# Mutating a minibinder against a chemotaxis protein

A tyrosine sits on the helical face of this target, a methyl-accepting chemotaxis protein from Acidobacteriota, with leucines and basic residues around it. The binder is a 65-residue minibinder with two helices. All structures and effects on binding here come from computational prediction, not measurement.

Target sequence: MLLTFSASAQTRTRRTSAPQKRRTTSKQSSRLDATRFNAQRLEIAGLSKDLTRFLYLYGRLSKDLELTGAQAESADAANKTKSGLVDSVHAMRDRLDQLESHFRFAQGLEHQYQMLQGVSGRADEAAQSVSSNQYDRAGRILLDIATQLTDVLLEMQ

Starting binder: ERERERERRIRRALVVVLLGLRAILKAWFANRDRDRDGRVEDVFERAFERFMRMFDRLLEELARQ

A model of the two together, with the target as the first chain:
């Protein structure tokens, strides 16, 4: 003789976590709210400034490295300069990666995130080019990154 | 209303200054190998620093919002 119980009272918590307000219509405008994204504007503008300052320094130091690349007498100083440039590009890559993440998770910046995607990877390519003594290639990549950041900022007006 | 117009002007000016800095950098990279007595470097350095100061002021204005 088998007895089965099915008289369990279950308290059901039937709440989908949707307490947040939904957008009523999907209206996309190329013009962003004037103040809503000021933190993201400041972040990308500040990074653009720092990259621009770095590019000026890079132009001076990479020229010196090209001119002395065949000379053995200054090899230690040249290697230190080159390592410093690579480290600076890696630091810039890390900041670009954070920027990509901040734009990825910002509601309302989906288009700007699409424009920004891959900039940290491009900075890695620039660092690799510096390490391989391809200073003109690295400079072009870094200028392209600066252009990309400016274009994103233009789309945040 | 008046404040919103100023903010738009600040944002536009910021982009214009960045475009100017890009042009300065491009021209400098194109001409840095022809510099024999530092005159080219001096001209670009003065122009670059002037635009960077404008950029700093615009960032300060933007940060106050």
């Amino acid at each position: 003789m088998l007895l089965t119980f099915s008289a369990s009272a279950q308290t059901r918590t039937r709440r989908t976590s949707a307490p947040q307000k939904r957008r009523t219509t999907s209206k996309q405008s190329s013009r962003l709210d004037a103040t809503r994204f000021n933190a993201q504007r400041l972040e990308i503008a500040g990074l653009s400034k720092d990259l621009t300052r770095f590019l000026y320094l890079y132009g001076r130091l990479s020229k010196d490295l090209e001119l002395t690349g065949a000379q053995a007498e200054s090899a230690d100083a040249a290697n230190k300069t080159k390592s410093g440039l690579v480290d600076s590009v890696h630091a810039m890559r890390d900041r670009l990666d954070q920027l990509e993440s901040h734009f990825r998770f910002a509601q309302g910046l989906e288009h700007q995130y699409q424009m920004l995607q891959g900039v940290s990877g491009r900075a890695d390519e620039a660092a690799q080019s510096v390490s391989s003594n391809q200073y003109d290639r690295a400079g072009r990549i870094l200028l392209d990154i600066a252009t990309q950041l400016t274009d994103v900022l233009l789309e945040m007006q | 209303e008046r404040e919103r117009e100023r903010e738009r002007r600040i944002r536009r000016a910021l982009v214009v200054v960045l475009l100017g800095l890009r042009a300065i950098l491009k021209a400098w990279f194109a001409n840095r190998d022809r510099d024999r007595d530092g005159r080219v470097e001096d001209v670009f350095e003065r122009a670059f620093e002037r635009f960077m100061r404008m950029f700093d002021r615009l960032l300060e204005e933007l940060a106050r919002q």

Each variant is built on the best design so far, the incumbent, and compared with it. Mutated residues always belong to the binder, and the residues they touch to the target.

## Gly38Pro and Met52Ser

Both lie in helix 2, where Gly38 makes no steady contact and Met52 packs against target Lys49 and Arg53. Think of this pair as a large downgrade to predicted binding. Ser52 only grazes Arg53, probably being too short to cover these long side chains, though proline could also disturb the helix.

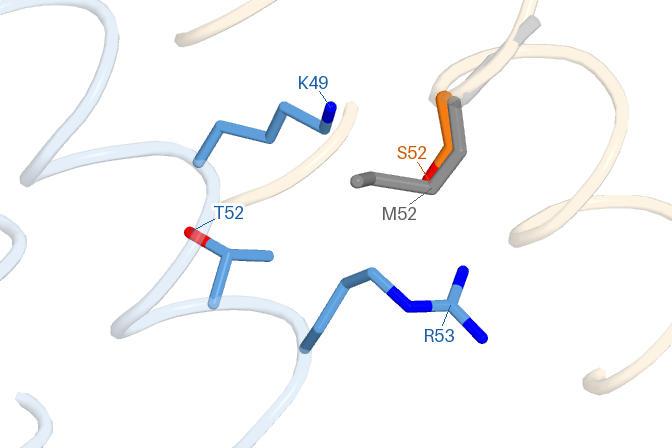
Met52Ser near target Lys49, Thr52 and Arg53, with the old side chain gray, the new one orange and the target blue. Throughout, dashed lines are the polar contacts of just the one model drawn; the text goes by what most predictions agree on, which may be fewer bonds.

## Leu25Thr, Trp28Gln and Arg32Gln

In helix 1, Leu25 touches target Thr52, Leu55, Tyr56 and Leu143, and Trp28 covers Tyr56, Gly59 and Arg60. Arg32 hydrogen-bonds to Ser62 and forms a salt bridge with Asp136. Judged against the incumbent, these mutations confer greatly diminished predicted binding. Thr25 keeps only Leu55, Gln28 only Tyr56, and Gln32 loses Ser62 and Asp136. Lost packing and lost charge could both contribute.

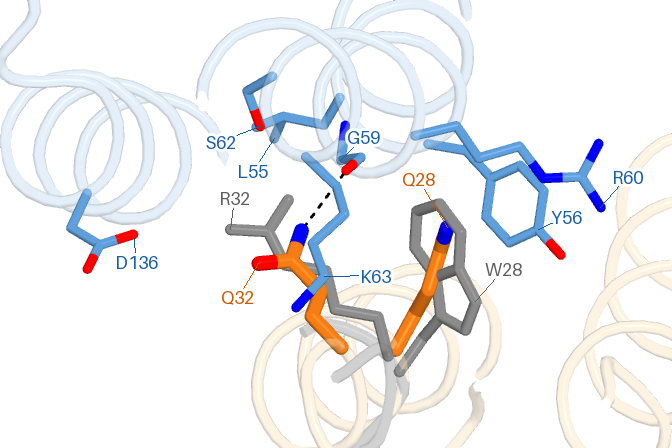
Arg32Gln and Trp28Gln with target Tyr56, Gly59, Ser62 and Asp136.

## Arg8Glu, Asp56Asn and Leu62Tyr

Arg8 has no steady partner, Asp56 pairs with target Lys49 and Arg53, and Leu62 rests on Arg41 and Leu42. This variant's predicted affinity decreases. Tyr62 keeps that packing and adds a hydrogen bond to Gln157, while Asn56 trades the salt bridges for a hydrogen bond to Lys49. Neutralizing the acid may cost something, but its effect isn't isolated.

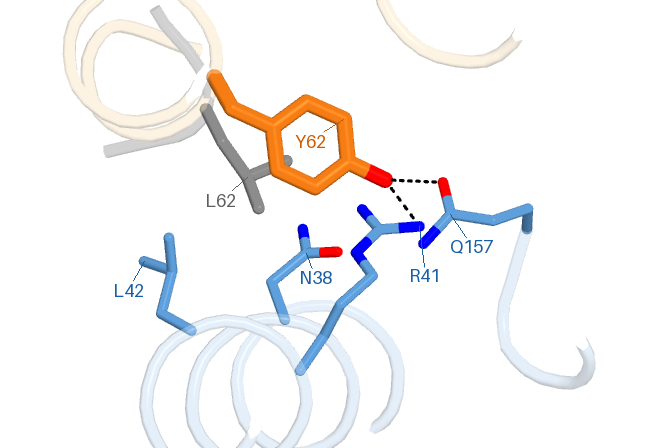
Leu62Tyr with target Asn38, Arg41, Leu42 and Gln157.

## Trp28Tyr, Arg32Asn and Phe55Ile

Trp28 and Arg32 span the target from Tyr56 to Lys63, while Phe55 in helix 2 packs on Ala45 and Lys49. If these mutations are introduced, the computed verdict is severe impairment. Tyr28 misses Arg60, Asn32 retains only a backbone hydrogen bond to Lys63, and Ile55 loses Ala45. All are smaller, so insufficient reach is a plausible cause.

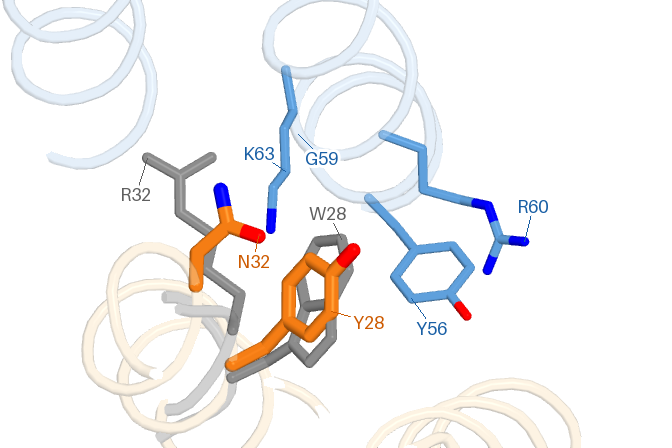
Arg32Asn and Trp28Tyr near target Tyr56, Gly59, Arg60 and Lys63, with the old binder overlaid on the new pose.

## Leu18Ile, Leu25Met and Leu62Phe

Leu18 touches target Ser48, Leu25 sits among Thr52, Leu55, Tyr56 and Leu143, and Leu62 meets Arg41 and Leu42. Think of this set as an upgrade to predicted binding, and the new incumbent. Ile18 switches to Thr150, Leu153 and Leu154, Met25 keeps Leu55 and Tyr56, and Phe62 packs on Arg41 and Ala45. Binder Arg11 also leaves the like-charged target Arg41. Better hydrophobic packing and less repulsion may share the credit.

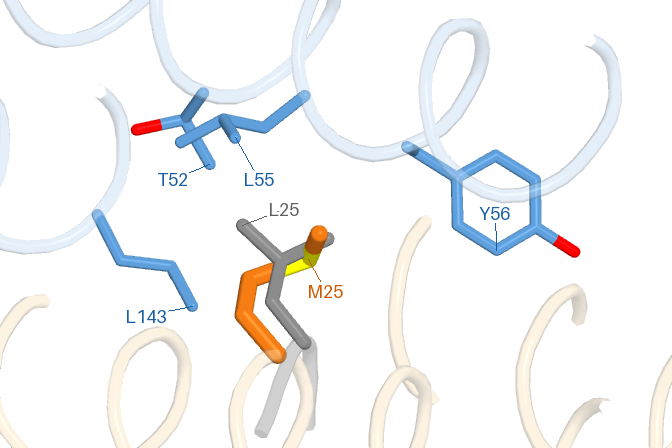
Leu25Met with target Thr52, Leu55, Tyr56 and Leu143.

## Phe48Met, Glu49Asp and Phe55Glu

Along helix 2, Phe48 covers target Thr52, Arg53 and Tyr56, Glu49 pairs with Arg53, and Phe55 touches Ala45, Ser48, Lys49 and Leu153. Compared with the incumbent, modelled binding is far weaker. Asp49 preserves the salt bridge, but Met48 loses Arg53 and Glu55 hardly touches anything. Removing the rings, and putting charge beside Leu153, are the likely problems.

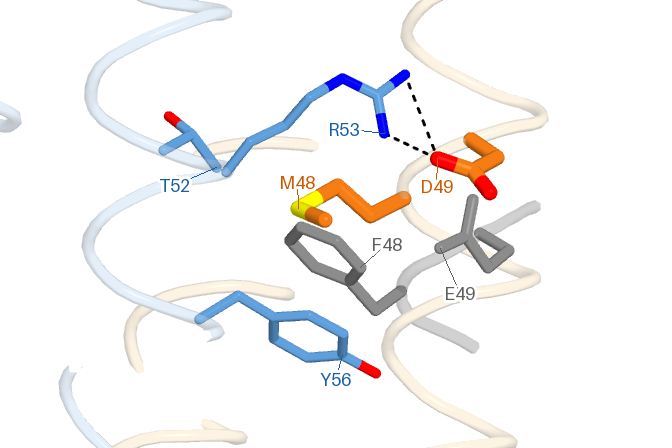
Phe48Met and Glu49Asp with target Thr52, Arg53 and Tyr56.

## Leu14Glu, Phe29His and Arg32Gln

Leu14 packs on target Leu153, Leu154 and Gln157, Phe29 on Leu55, Tyr58, Gly59 and Leu143, and Arg32 bonds to Ser62 and Asp136. Predicted affinity falls sharply. Glu14 finds a salt bridge with Arg41, but His29 touches only Gly139 and Gln32 merely brushes Gly59 and Lys63. The new ion pair apparently cannot repay the lost packing and polar bonds.

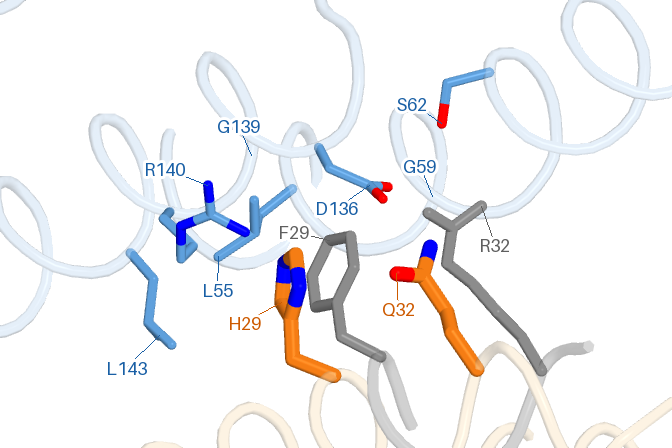
Arg32Gln and Phe29His near target Leu55, Ser62, Asp136, Gly139 and Leu143.

## Leu21Met, Met52Pro and Leu59Phe

Leu21 contacts target Thr52, Met52 contacts Lys49 and Arg53, and Leu59 lies over Ala45, Gly46 and Lys49. With these mutations, the computed verdict is impairment. Met21 only skims Thr52, Phe59 shifts toward Arg41 and Leu42, and binder Leu14 loses its packing. Pro52 keeps its partners but may strain helix 2, since proline lacks a backbone NH.

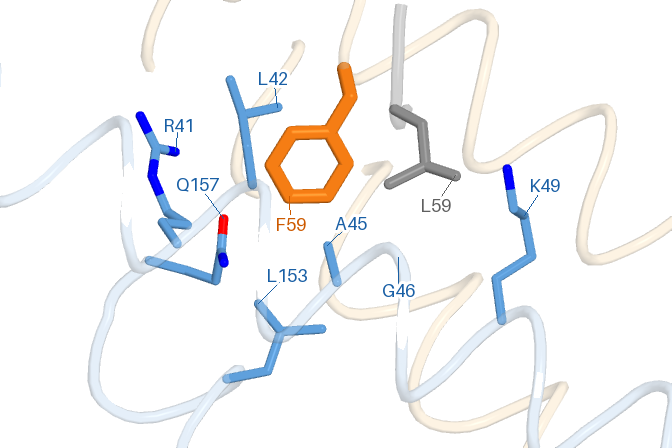
Leu59Phe with target Arg41, Leu42, Ala45, Gly46 and Lys49.

## Arg22Lys, Phe29Ile and Glu45Ala

Arg22 in helix 1 hydrogen-bonds to target Thr150 and the Thr147 backbone and pairs with Asp151. Phe29 lies against Leu55, Tyr58, Gly59 and Leu143, and Glu45 touches Tyr56. Think of these as a major predicted downgrade. No reliable binding arrangement emerges, so there are no new contacts to explain it.

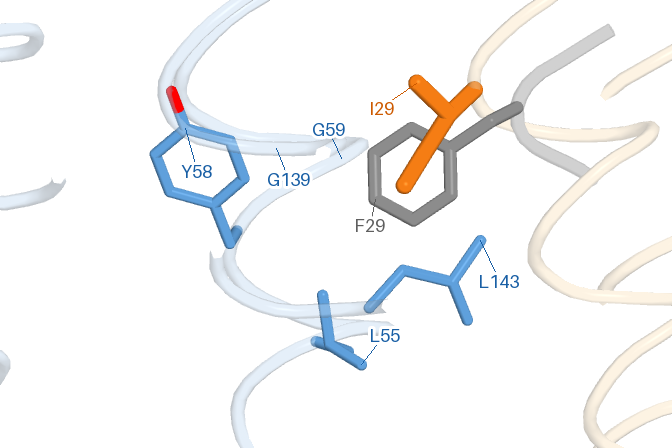
Phe29Ile with target Leu55, Tyr58, Gly59 and Leu143.

## Arg22Tyr and Asp56Tyr

Arg22 forms a salt bridge with target Asp151, and Asp56 with Lys49. Against the incumbent, this pair confers much poorer predicted binding. The placement is again too uncertain to interpret, though tyrosine adds bulk and supplies neither charge.

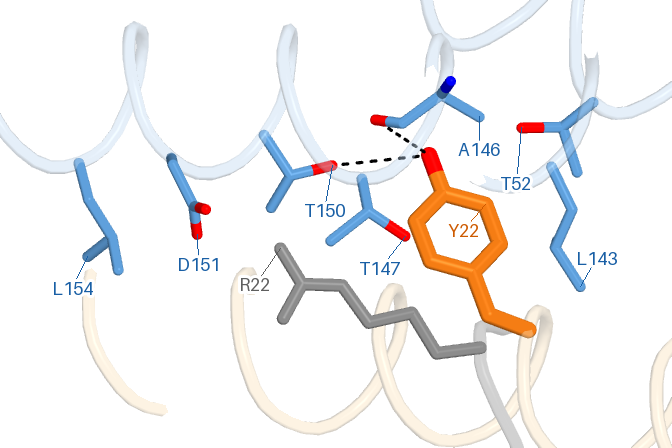
Arg22Tyr near target Thr147, Thr150 and Asp151.

## Ile18Leu, Phe44Val and Phe48Ile

Ile18 packs on target Thr150, Leu153 and Leu154, Phe44 grazes Tyr56, and Phe48 covers Thr52, Arg53 and Tyr56. This variant's predicted affinity drops. Leu18 returns to Ser48, keeping Thr150, while Val44 and Ile48 pack only on Tyr56. Binder Arg11 approaches target Arg41 again. This fits a preference for isoleucine at 18, although losing the Phe48 ring could also explain it.

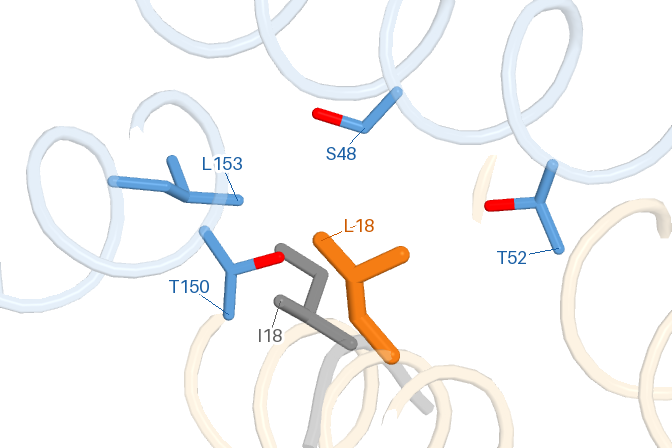
Ile18Leu near target Ser48, Thr150 and Leu153, with the old binder overlaid on the new pose.

## Phe55Tyr and Asp56Gln

Phe55 touches target Ala45, Ser48, Lys49 and Leu153, and Asp56 pairs with Lys49. If both are introduced, the computed verdict is essentially no change, so the incumbent stays. Tyr55 packs on Ala45 and Lys49 and hydrogen-bonds to the Ala45 backbone, while Gln56 hydrogen-bonds to Lys49. The salt bridge seems dispensable here, which weakens the case against Asp56Asn.

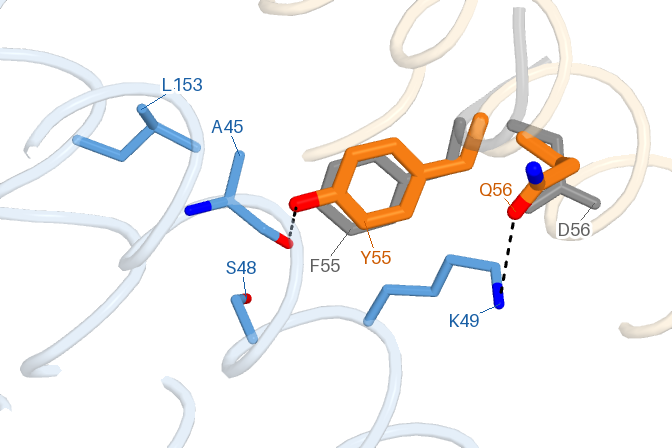
Phe55Tyr and Asp56Gln with target Ala45, Ser48, Lys49 and Leu153.

## Asp33His, Glu45Lys and Leu59Ile

Asp33, at the end of helix 1, sits near the like-charged target Glu66. Glu45 touches Tyr56, and Leu59 covers Ala45, Gly46 and Lys49. Count this set as an upgrade to predicted binding, carried forward as the incumbent. His33 hydrogen-bonds to Glu66, Lys45 still touches Tyr56, and Ile59 keeps Ala45 and Lys49. Relieved repulsion is a plausible, though unisolated, reason.

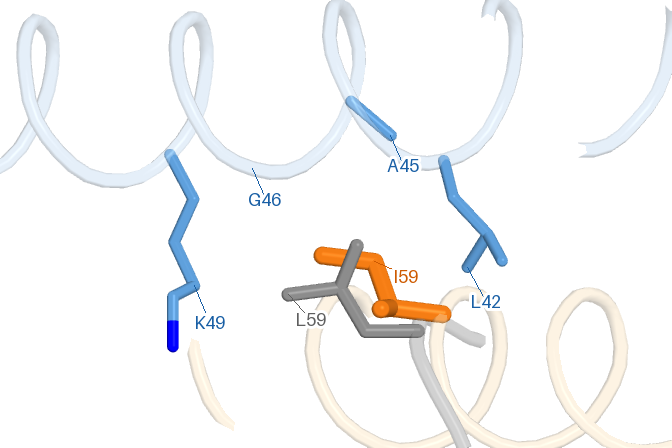
Leu59Ile with target Leu42, Ala45, Gly46 and Lys49.

## Arg4Glu and Leu14Ile

Arg4 has no steady contact, and Leu14 packs on target Leu153, Leu154 and Gln157. Judged against the incumbent, predicted binding is about the same, and neither mutation is kept. Ile14 gives up Leu154, but binder Val15 picks it up, perhaps compensating.

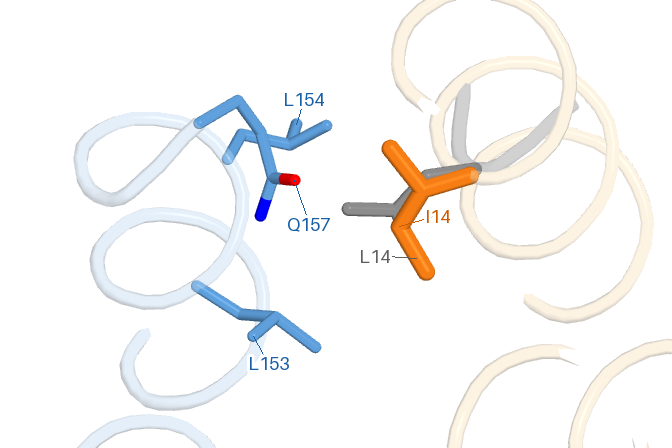
Leu14Ile with target Leu153, Leu154 and Gln157.

## Ile10Val, Leu14Ile and Gln65Leu

Ile10 grazes target Gln157, Leu14 covers Leu153, Leu154 and Gln157, and the terminal Gln65 hydrogen-bonds to Arg41. Modelled affinity decreases. Val10 loses contact, Ile14 keeps only Gln157, and Leu65 just brushes Asn38. Since Leu14Ile is tolerated alongside Arg4Glu, suspicion falls on the lost hydrogen bond or on shrinking position 10 beside it in the helix.

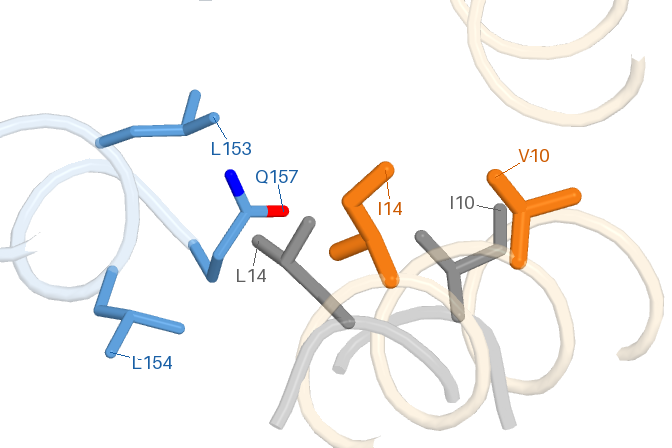
Leu14Ile and Ile10Val near target Leu153, Leu154 and Gln157.

## Arg22Lys and Gln65Glu

Arg22 bonds to target Thr147, Thr150 and Asp151, and Gln65 to Arg41. Introduce these, and predicted binding is impaired. Glu65 gains a salt bridge with Arg41, but Lys22 merely packs on Thr147. Lysine preserves the charge, so the branched hydrogen bonding of arginine's guanidinium is probably what is missed.

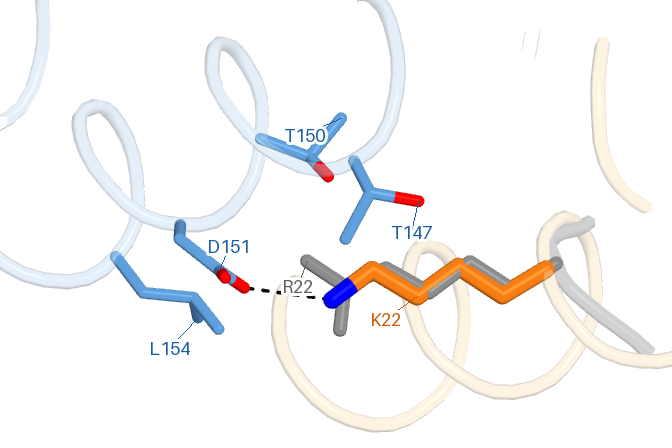
Arg22Lys with target Thr147, Thr150, Asp151 and Leu154.

## Ile24Phe and Asn31Tyr

Neither of these helix 1 residues steadily touches the target. Think of the pair as a predicted upgrade, and the new incumbent. Phe24 packs on target Tyr56, while Tyr31 packs on Lys63 and makes a backbone hydrogen bond to it. Binder Arg32 gains a salt bridge with Glu66 as His33 releases it. The rings likely help by extending the interface from idle positions.

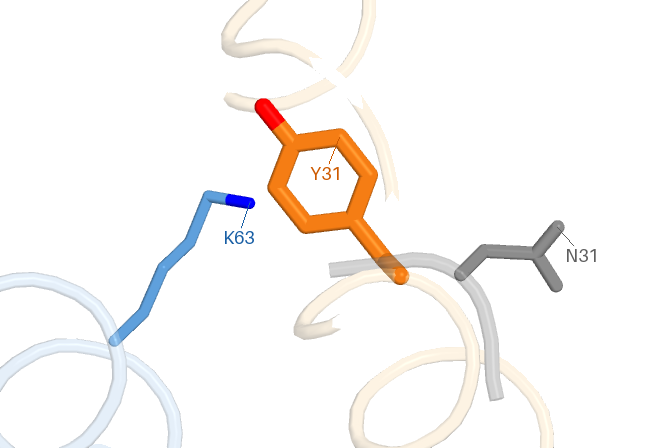
Asn31Tyr beside target Lys63.

## What this target wants

The best design carries Leu18Ile, Ile24Phe, Leu25Met, Asn31Tyr, Asp33His, Glu45Lys, Leu59Ile and Leu62Phe. It is predicted to bind far better than the start, with a confidently modelled interface.

Final binder: ERERERERRIRRALVVVILGLRAFMKAWFAYRHRDRDGRVEDVFKRAFERFMRMFDRLIEEFARQ

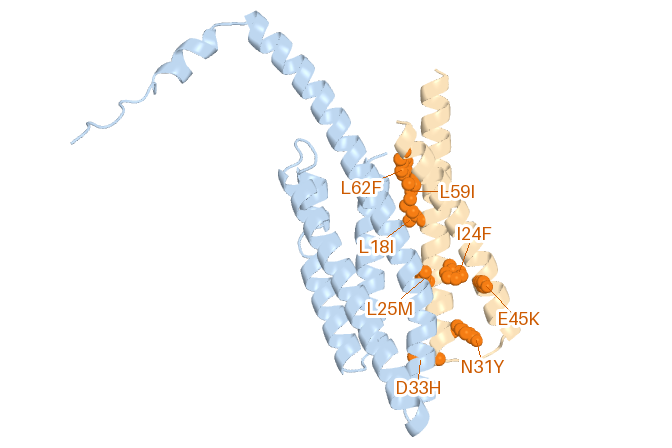
The final complex, with the target pale blue, the binder pale orange and side chains that differ from the start as orange spheres.

Mutations always come in groups here, so single-position preferences are inferences. The predictions favor large hydrophobic side chains around target Tyr56, Leu55 and Leu143, supplied by binder Phe24, Met25, Trp28, Phe29 and Phe48. They favor aliphatic residues at binder 14 and 18 against target Leu154 and its neighbors. Along the target stretch from Arg41 to Arg53, they favor Met52, a ring at 55, Ile59 and Phe62.

The favored polar anchors are binder Arg22, facing target Thr147, Thr150 and Asp151, and Arg32, facing Ser62, Glu66 and Asp136. Tyr31 adds cover on target Lys63, and binder position 56 accepts aspartate or glutamine. The predictions argue against replacing either arginine, putting small or polar residues in the hydrophobic core, introducing proline into helix 2, or leaving an acid beside target Glu66.